# Nanobody substitutions against a bacterial ribonuclease HI family protein

Target, a bacterial ribonuclease HI family protein: MITAYFDGGARSNPGPAGYGVYIVDDLGNVLAELHGSLGIATNNVAEYSGLIAALQWAIDHDVTALTVKGDSLLIIEQMRGNYKVKNEGLKPLHMKARLLVMQIGNVAFQHVPREQNKDADRLSNVGMDDNP

Starting nanobody, numbered sequentially along the chain: QVQLQESGGGLVQAGGSLRLSCAASGRTISTLSMGWFRQAPGKEREFVAAVNWSGGSTYYADSVKGRFTISRDNAKNTVFLQMNSLKPEDTAVYYCAGTDLKEAIAAEILYDYWGKGTQVTVSS

Computed backbone of the complex, before any changes:
Amino acid sequence: MITAYFDGGARSNPGPAGYGVYIVDDLGNVLAELHGSLGIATNNVAEYSGLIAALQWAIDHDVTALTVKGDSLLIIEQMRGNYKVKNEGLKPLHMKARLLVMQIGNVAFQHVPREQNKDADRLSNVGMDDNP
Amino acid sequence: QVQLQESGGGLVQAGGSLRLSCAASGRTISTLSMGWFRQAPGKEREFVAAVNWSGGSTYYADSVKGRFTISRDNAKNTVFLQMNSLKPEDTAVYYCAGTDLKEAIAAEILYDYWGKGTQVTVSS
């Protein structure tokens, strides 16, 4: 089983933003550490960007079953279908994430506390600090 | 679905200027944010510049600030990159890209629509 942790943030909301992704297997091997810079964005845009990066990695590596974990209850429950996406700025990101999930096939979403998302958080800070 | 085609690349002396164009077809770009990325030989593709859907907001990589200007003409369905004071380190394949987001975004992963690229070579 492959598990992807995602996070994102901004140095103001909005502000210099970035995302982080930490991917592991059942044996504890670290399969990937991803990060990226967004320029000026909101926290929620950054969080969705981390989610999208995790899903794209799975597609690029022919992964067909993935557990995705994040500390944003909003985004996890939007992806599970339990929360409506009302924010117009987030709708394109949500749609893109849904299309990637459909392409992968078997994706499970799980909310985790911040204390259990520290590697993705660290990587998101790298992304925020690397803004051009 | 939108198709993007870059043009205007070529060989130029250091200190010179080039203007790249990105013509879009299949869909209007009026609802898209647009960007330019570049990839030098042996390097990963990097962000250059972005412009939001309306043209009201732009964002530039530090390495090109003050030298490059991104602009858009929604009526002509075209995005431009004016490159001045060119340096040998600007040598790269330049890609036009688009996203359904409304914001000027630097992250490559959020761009879904990509051109084939145009070569820019800056000689010393």
């Amino acid at each position: 089983m492959i598990t992807a942790y995602f996070d994102g943030g901004a140095r103001s909301n909005p502000g210099p933003a970035g995302y982080g992704v930490y991917i592991v297997d059942d044996l504890g091997n670290v399969l990937a550490e991803l990060h990226g810079s967004l320029g000026i964005a909101t926290n929620n845009v950054a969080e969705y960007s981390g989610l999208i990066a995790a899903l794209q990695w799975a597609i690029d590596h022919d992964v067909t079953a993935l557990t995705v974990k994040g500390d944003s209850l909003l985004i996890i429950e939007q992806m599970r279908g339990n929360y409506k996406v009302k924010n117009e700025g987030l709708k394109p990101l949500h749609m893109k994430a849904r299309l990637l999930v459909m392409q992968i096939g078997n994706v499970a979403f799980q909310h985790v506390p911040r204390e259990q998302n520290k590697d993705a958080d660290r990587l998101s800070n790298v992304g925020m600090d690397d803004n051009p | 679905q939108v198709q993007l085609q870059e043009s205007g690349g070529g060989l130029v002396q250091a200190g010179g200027s080039l203007r790249l164009s990105c013509a879009a077809s299949g869909r209007t770009i009026s609802t898209l944010s647009m960007g330019w990325f570049r990839q030098a030989p042996g390097k990963e593709r990097e962000f250059v510049a972005a412009v939001n859907w309306s043209g009201g907001s732009t964002y530039y990589a530090d390495s090109v600030k003050g030298r490059f200007t991104i602009s858009r003409d929604n009526a002509k369905n075209t995005v431009f990159l004016q490159m001045n004071s060119l340096k040998p380190e600007d040598t790269a394949v330049y890609y036009c890209a688009g996203t359904d987001l409304k914001e000027a975004i630097a992250a490559e992963i959020l761009y879904d629509y990509w051109g084939k690229g145009t070569q820019v070579t800056v000689s010393s």

All structures and outcomes here are computed, and none rests on a binding measurement.

## Design 1: D112E

What happens when the binder's Asp112, in CDR3, is lengthened to glutamate?

Result: The substitution is predicted to be damaging, so Asp112 stays. Both acids form a salt bridge with target Lys96, and the binder even gains contacts with target Pro92 and Ile52. The contacts do not explain the setback.

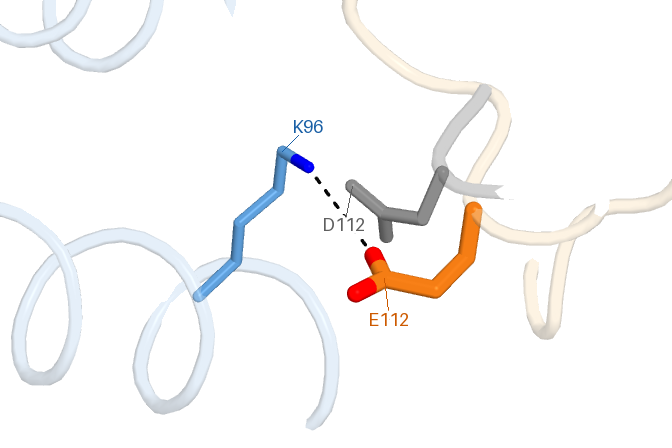
D112E beside target Lys96, with the old side chain gray, the new one orange and target residues blue. These views use one predicted model apiece and draw its polar contacts as dashes; some don't hold up in repeat predictions, and the text doesn't count them.

## Design 2: Y59Q/L110T

How does the starting binder fare with glutamine for Tyr59 in CDR2 and threonine for Leu110 in CDR3?

Result: Predicted to be advantageous, the pair is carried forward. Tyr59 lay against target Gly39, Ile40 and Pro132. Gln59 gives up the proline but hydrogen-bonds to the backbone of Ile40. Leu110 rested on target Ser49, whereas Thr110 only grazes Ser49 and Lys96. The binder also gains contacts with target Pro92 and Leu38, and a backbone hydrogen bond from its Ile109 to target Lys96. This design alone cannot apportion the credit.

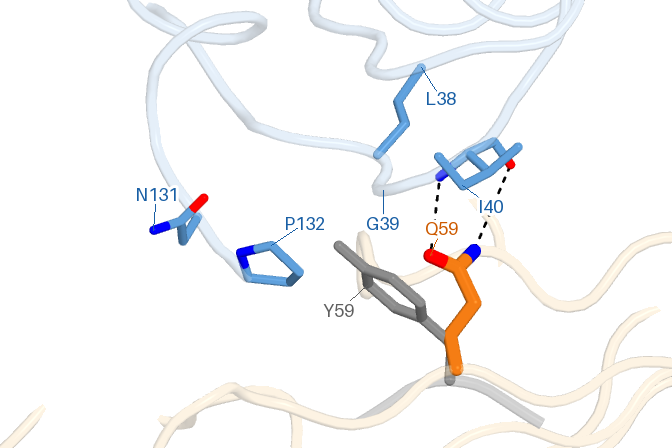
Y59Q near target Gly39, Ile40 and Pro132.

## Design 3: Q59L/A107S

What follows from leucine at binder position 59 together with serine at 107 in CDR3?

Result: The combination is predicted to be severely damaging and is dropped. No reliable binding arrangement emerges. Leucine cannot make Gln59's side-chain hydrogen bond, and serine puts a hydroxyl where Ala107 touched the nonpolar target Leu38. Either could be responsible.

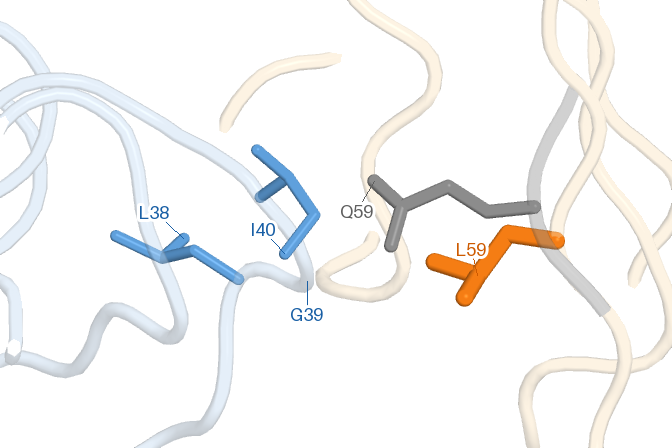
Q59L near target Leu38, Gly39 and Ile40.

## Design 4: A106Q

What does glutamine do in place of Ala106 in the binder's CDR3?

Result: It is predicted to be highly damaging, and alanine stays. Ala106 touches target Leu38 and Pro132, and its backbone hydrogen-bonds to that of Leu38, in a strand. With glutamine the complex cannot be modelled confidently, perhaps because such close backbone pairing leaves little room for a long side chain.

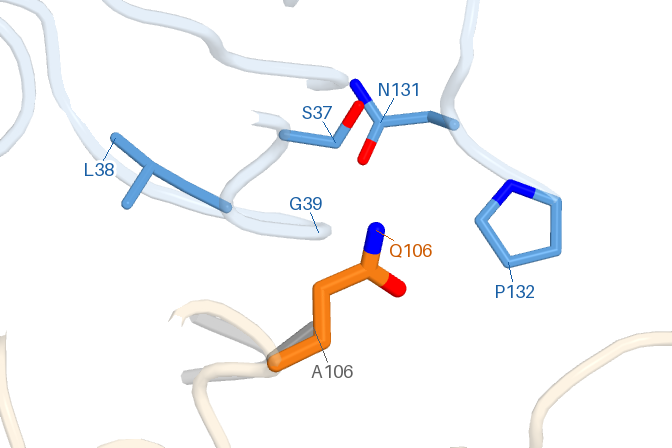
A106Q near target Ser37, Leu38 and Pro132.

## Design 5: A106T

How does threonine compare with alanine at the same binder position?

Result: Threonine is predicted to be tolerated, with no clear gain, and is not adopted. It keeps the backbone pairing and packing with target Leu38, leaves Pro132, and adds hydrogen bonds to the backbone of Ser37, Leu38 and Gly39. Meanwhile, binder Gln59 loses its bond to target Ile40, and framework contacts with target Pro132 shift. The gains and losses may cancel.

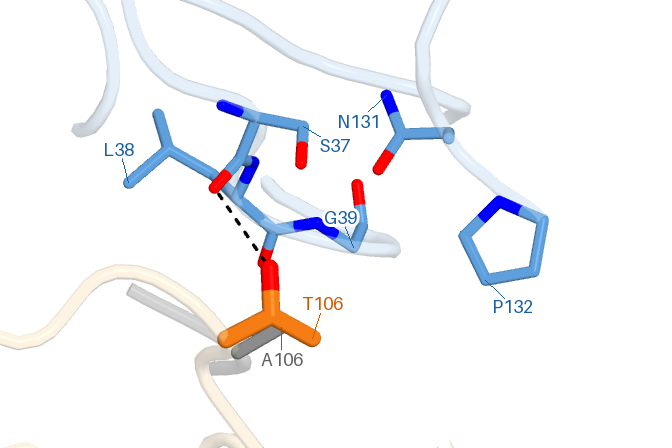
A106T beside target Ser37, Leu38 and Gly39.

## Design 6: I109V

What is the effect of shortening the binder's Ile109, in CDR3, to valine?

Result: The prediction is that this is severely damaging, so Ile109 remains. Isoleucine sits against the target's helical Ile52, Ala53 and Gln56, and its backbone bonds to Lys96. Valine yields no dependable pose. In this particular binder, the packing may have too little margin to spare a carbon.

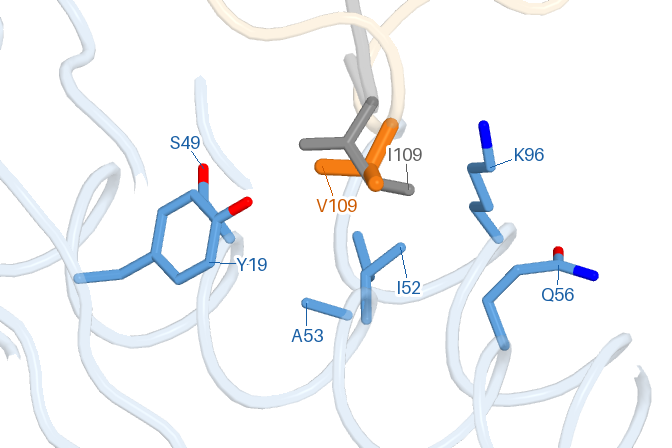
I109V near target Ile52, Ala53 and Gln56.

## Design 7: L101F

What changes when phenylalanine replaces Leu101 in the binder's CDR3?

Result: This is predicted to be tolerated, about level with the best design so far, which keeps Leu101. Leucine touches target Pro92 and Leu93, while the ring touches Val45 and Leu93. Binder Asp100 and Ile105 lose their contacts with target Pro92 and Leu38, respectively, possibly offsetting the new packing.

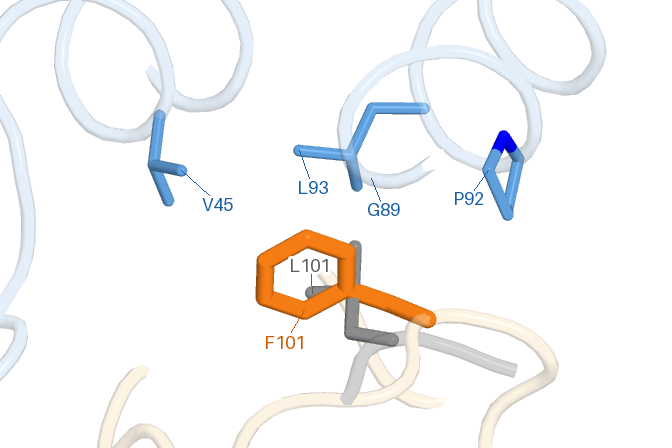
L101F among target Val45, Pro92 and Leu93.

## Design 8: L101Y/T110E

How do tyrosine at binder position 101 and glutamate at 110 perform together?

Result: They are predicted to be very damaging, and neither is kept. The binder has no trustworthy placement. Tyrosine brings a hydroxyl toward the nonpolar surface Leu101 covered, and glutamate brings a charge where Thr110 skimmed target Ser49 and Lys96. Burying either group could be costly, but their effects cannot be separated.

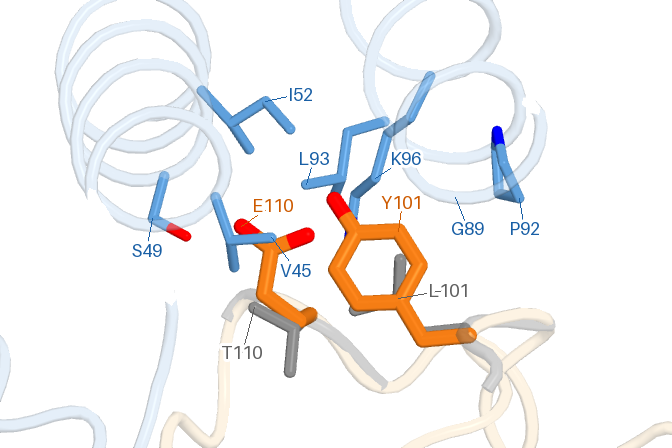
L101Y/T110E laid onto the earlier design's pose, near target Ser49, Leu93 and Lys96.

## Design 9: A106R

What happens with arginine in place of the binder's Ala106?

Result: Arginine is predicted to be severely damaging and is discarded. Alanine's backbone pairing with target Leu38 gives way to an uncertain pose. Alanine and threonine fit here while glutamine and arginine do not, suggesting a limit on length.

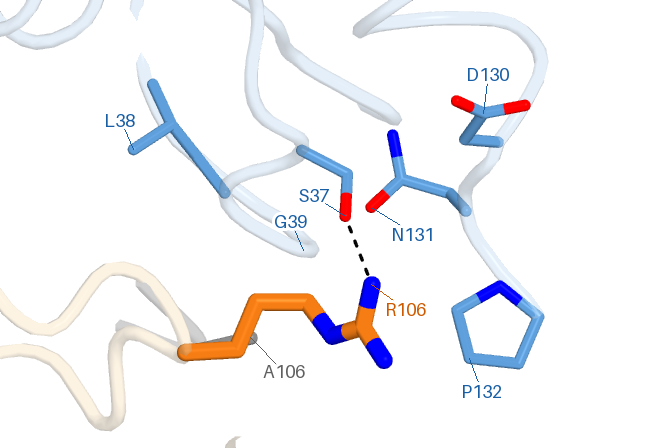
A106R near target Leu38, Asn131 and Pro132.

## Design 10: Q59F

How does the binder respond to phenylalanine at position 59?

Result: The change is predicted to be highly damaging, so Gln59 stays. Glutamine packed against target Gly39 and Ile40 and bonded to the latter's backbone, but phenylalanine gives no convincing complex. Since tyrosine fitted in the starting binder, the missing polar group is a likelier cause than ring size.

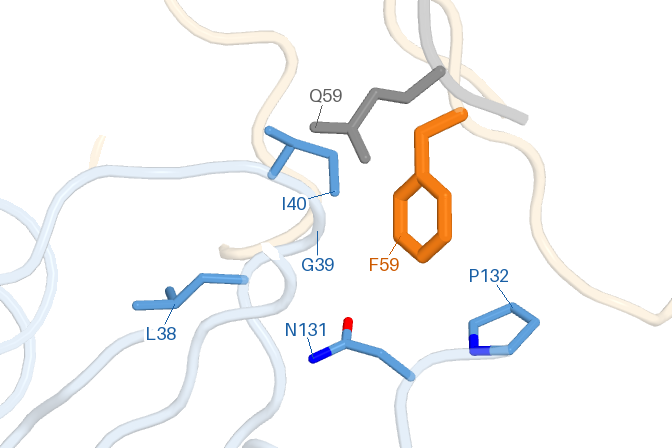
Q59F beside target Gly39 and Ile40.

## Design 11: L101S/I105L

What comes of pairing serine at 101 with leucine at 105, both in the binder's CDR3?

Result: This design is predicted to be damaging and is set aside. Where Leu101 covered target Pro92 and Leu93, serine only brushes Pro92. Position 105 moves from target Leu38 to Val45. Binder Gln59 gains a hydrogen bond to the backbone of target Leu38, but binder Asp100, Ala107 and Asp112 all lose packing. Reduced nonpolar contact is a plausible cause, though neither substitution is isolated.

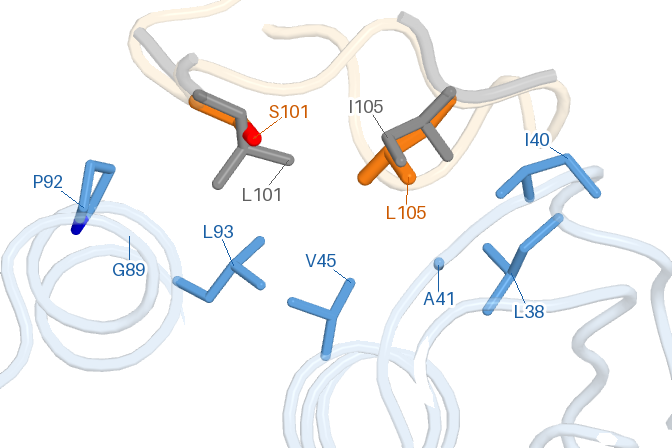
L101S/I105L near target Leu38, Val45, Pro92 and Leu93.

## Design 12: T110L

What is the effect of returning binder position 110 to leucine while keeping Gln59?

Result: Leucine is predicted to be advantageous, making this the best design so far. Thr110 hardly reached target Ser49 and Lys96, whereas Leu110 settles against Ser49 and Leu93. Fuller packing apparently outweighs the lost bond between binder Ile109 and target Lys96. This design differs from the start only by Y59Q, so the gain in design 2 can be traced to glutamine.

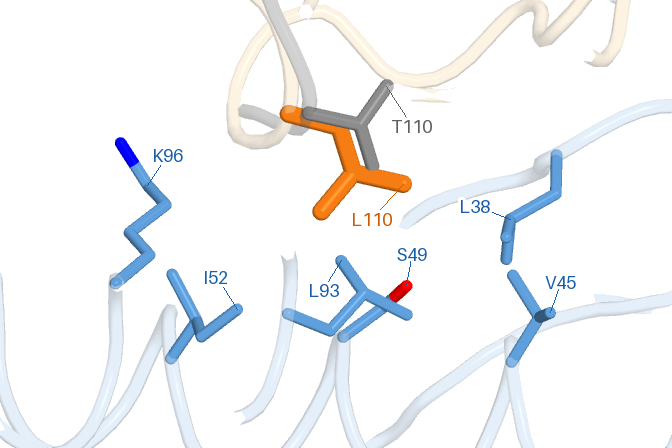
T110L near target Ser49, Leu93 and Lys96.

## Design 13: L101F

How does phenylalanine at binder position 101 fare with Leu110 present?

Result: Here it is predicted to be advantageous, and it is carried forward. The ring again trades target Pro92 for Val45 while keeping Leu93, but this time no contacts are lost elsewhere. Binder Phe101 and Leu110 both touch target Leu93, so they may support each other in a way that Phe101 and Thr110 could not.

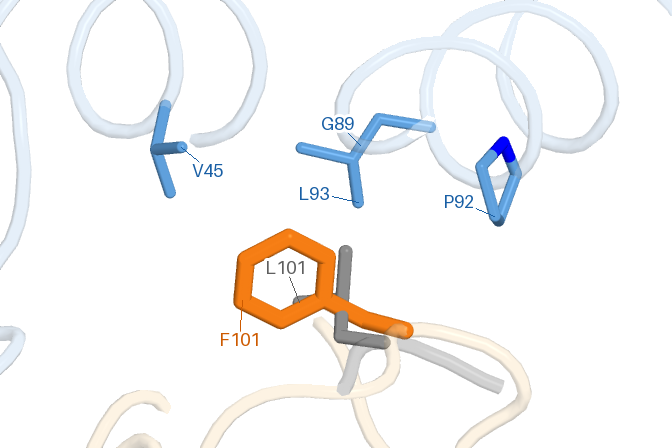
L101F beside target Val45, Pro92 and Leu93.

## Design 14: Q59R

What does arginine do in place of the binder's Gln59?

Result: It is predicted to be severely damaging and is not retained. No well-defined pose replaces the one with glutamine against target Gly39 and Ile40. Arginine can donate hydrogen bonds too, so its charge or extra reach may be what suits this strand poorly.

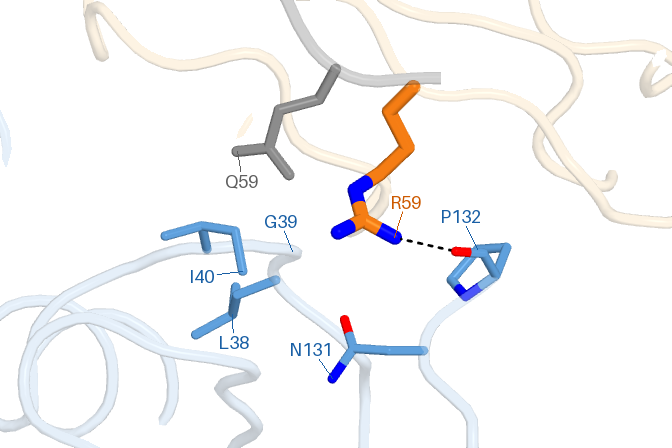
Q59R near target Leu38, Gly39 and Ile40.

## Design 15: I109V

How does valine at 109 behave in a binder carrying Phe101 and Leu110?

Result: Valine is now predicted to be tolerated, though without a gain, so Ile109 stays. It keeps isoleucine's contacts with target Tyr19, Ile52 and Ala53 but loses Gln56, while binder Leu110 picks up target Ile52. Better packing nearby may cushion the substitution that was so costly in design 6.

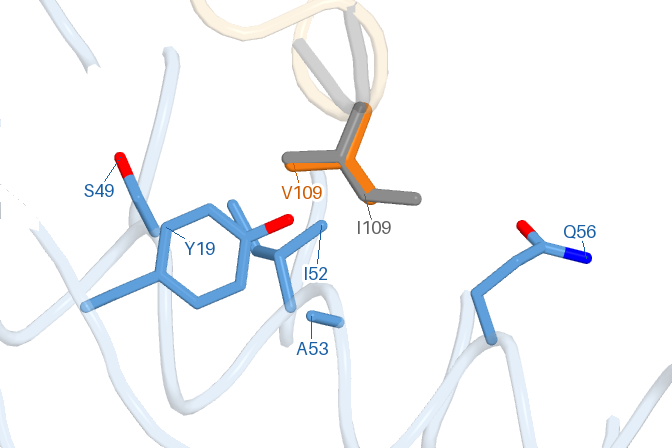
I109V among target Tyr19, Ile52, Ala53 and Gln56.

## Design 16: D112Q

What happens when the binder's Asp112 becomes glutamine?

Result: The substitution is predicted to be damaging, and aspartate is retained. Its salt bridge with target Lys96 becomes simple contact. Lost charge probably contributes, but glutamate also fell short, so aspartate's shorter length may matter as well.

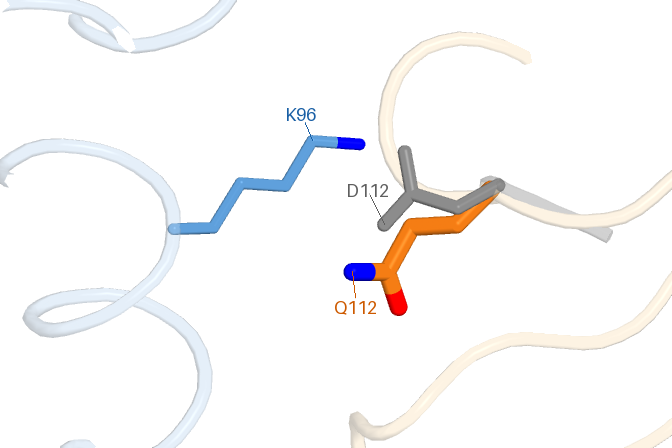
D112Q beside target Lys96.

## Design 17: I105A/L110S

What follows from alanine at binder position 105 and serine at 110?

Result: Together they are predicted to be highly damaging, and both are dropped. Ile105 covered target Leu38, and Leu110 covered target Ser49 and Leu93. The smaller residues leave the binder's placement unresolved, probably by removing too much nonpolar surface, though the share of each is unknown.

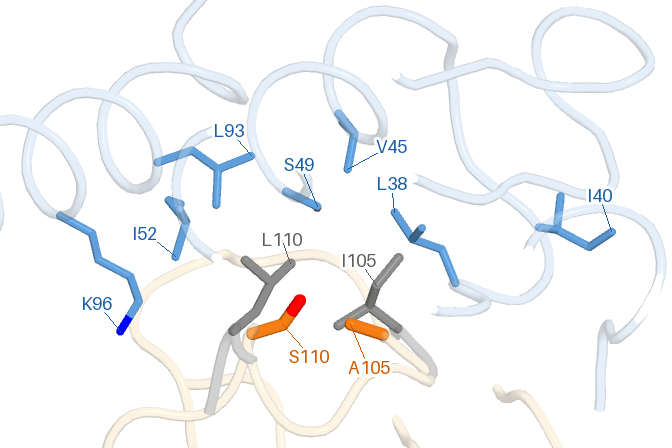
I105A/L110S laid onto the earlier design's pose, near target Leu38, Ser49 and Leu93.

## The final design

Design 13, carrying Y59Q/L101F, is the best overall. It has a confidently modelled interface and is predicted to be far better than the start.

Final sequence: QVQLQESGGGLVQAGGSLRLSCAASGRTISTLSMGWFRQAPGKEREFVAAVNWSGGSTQYADSVKGRFTISRDNAKNTVFLQMNSLKPEDTAVYYCAGTDFKEAIAAEILYDYWGKGTQVTVSS

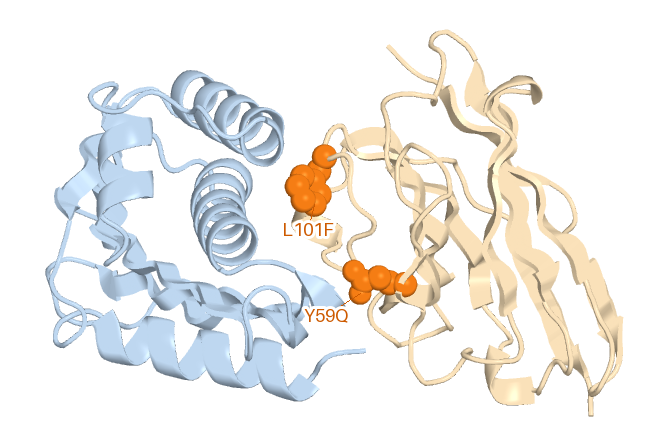
The whole final complex, with the target pale blue, the binder pale orange and side chains that differ from the start as orange spheres.

## What this target wants from a binder

Along the target strand from Leu38 to Ile40, the predictions favor backbone hydrogen bonds and close packing. Binder position 106 pairs with target Leu38 and suits a short residue, alanine or threonine, with binder Ile105 and Ala107 packing alongside. At binder position 59, neutral, polar glutamine does best, bonding to the backbone of target Ile40. The framework's Phe47 and Asp62 meet target Pro132.

On the target's helices, the predictions favor substantial nonpolar side chains from the binder: Phe101 against Val45 and Leu93, Leu110 against Ser49 and Leu93, and Ile109 against Ile52, Ala53, Gln56 and nearby Tyr19. Target Lys96 is best matched by aspartate at binder position 112.

The predictions argue against long side chains at binder position 106, phenylalanine or arginine at 59, and glutamate or glutamine at 112. Designs with polar residues at 101 also fare poorly, although each carries a second substitution. Valine at 109 is tolerated only in the better-packed binder, and phenylalanine at 101 helps only alongside Leu110, so each choice needs judging with its neighbours in place.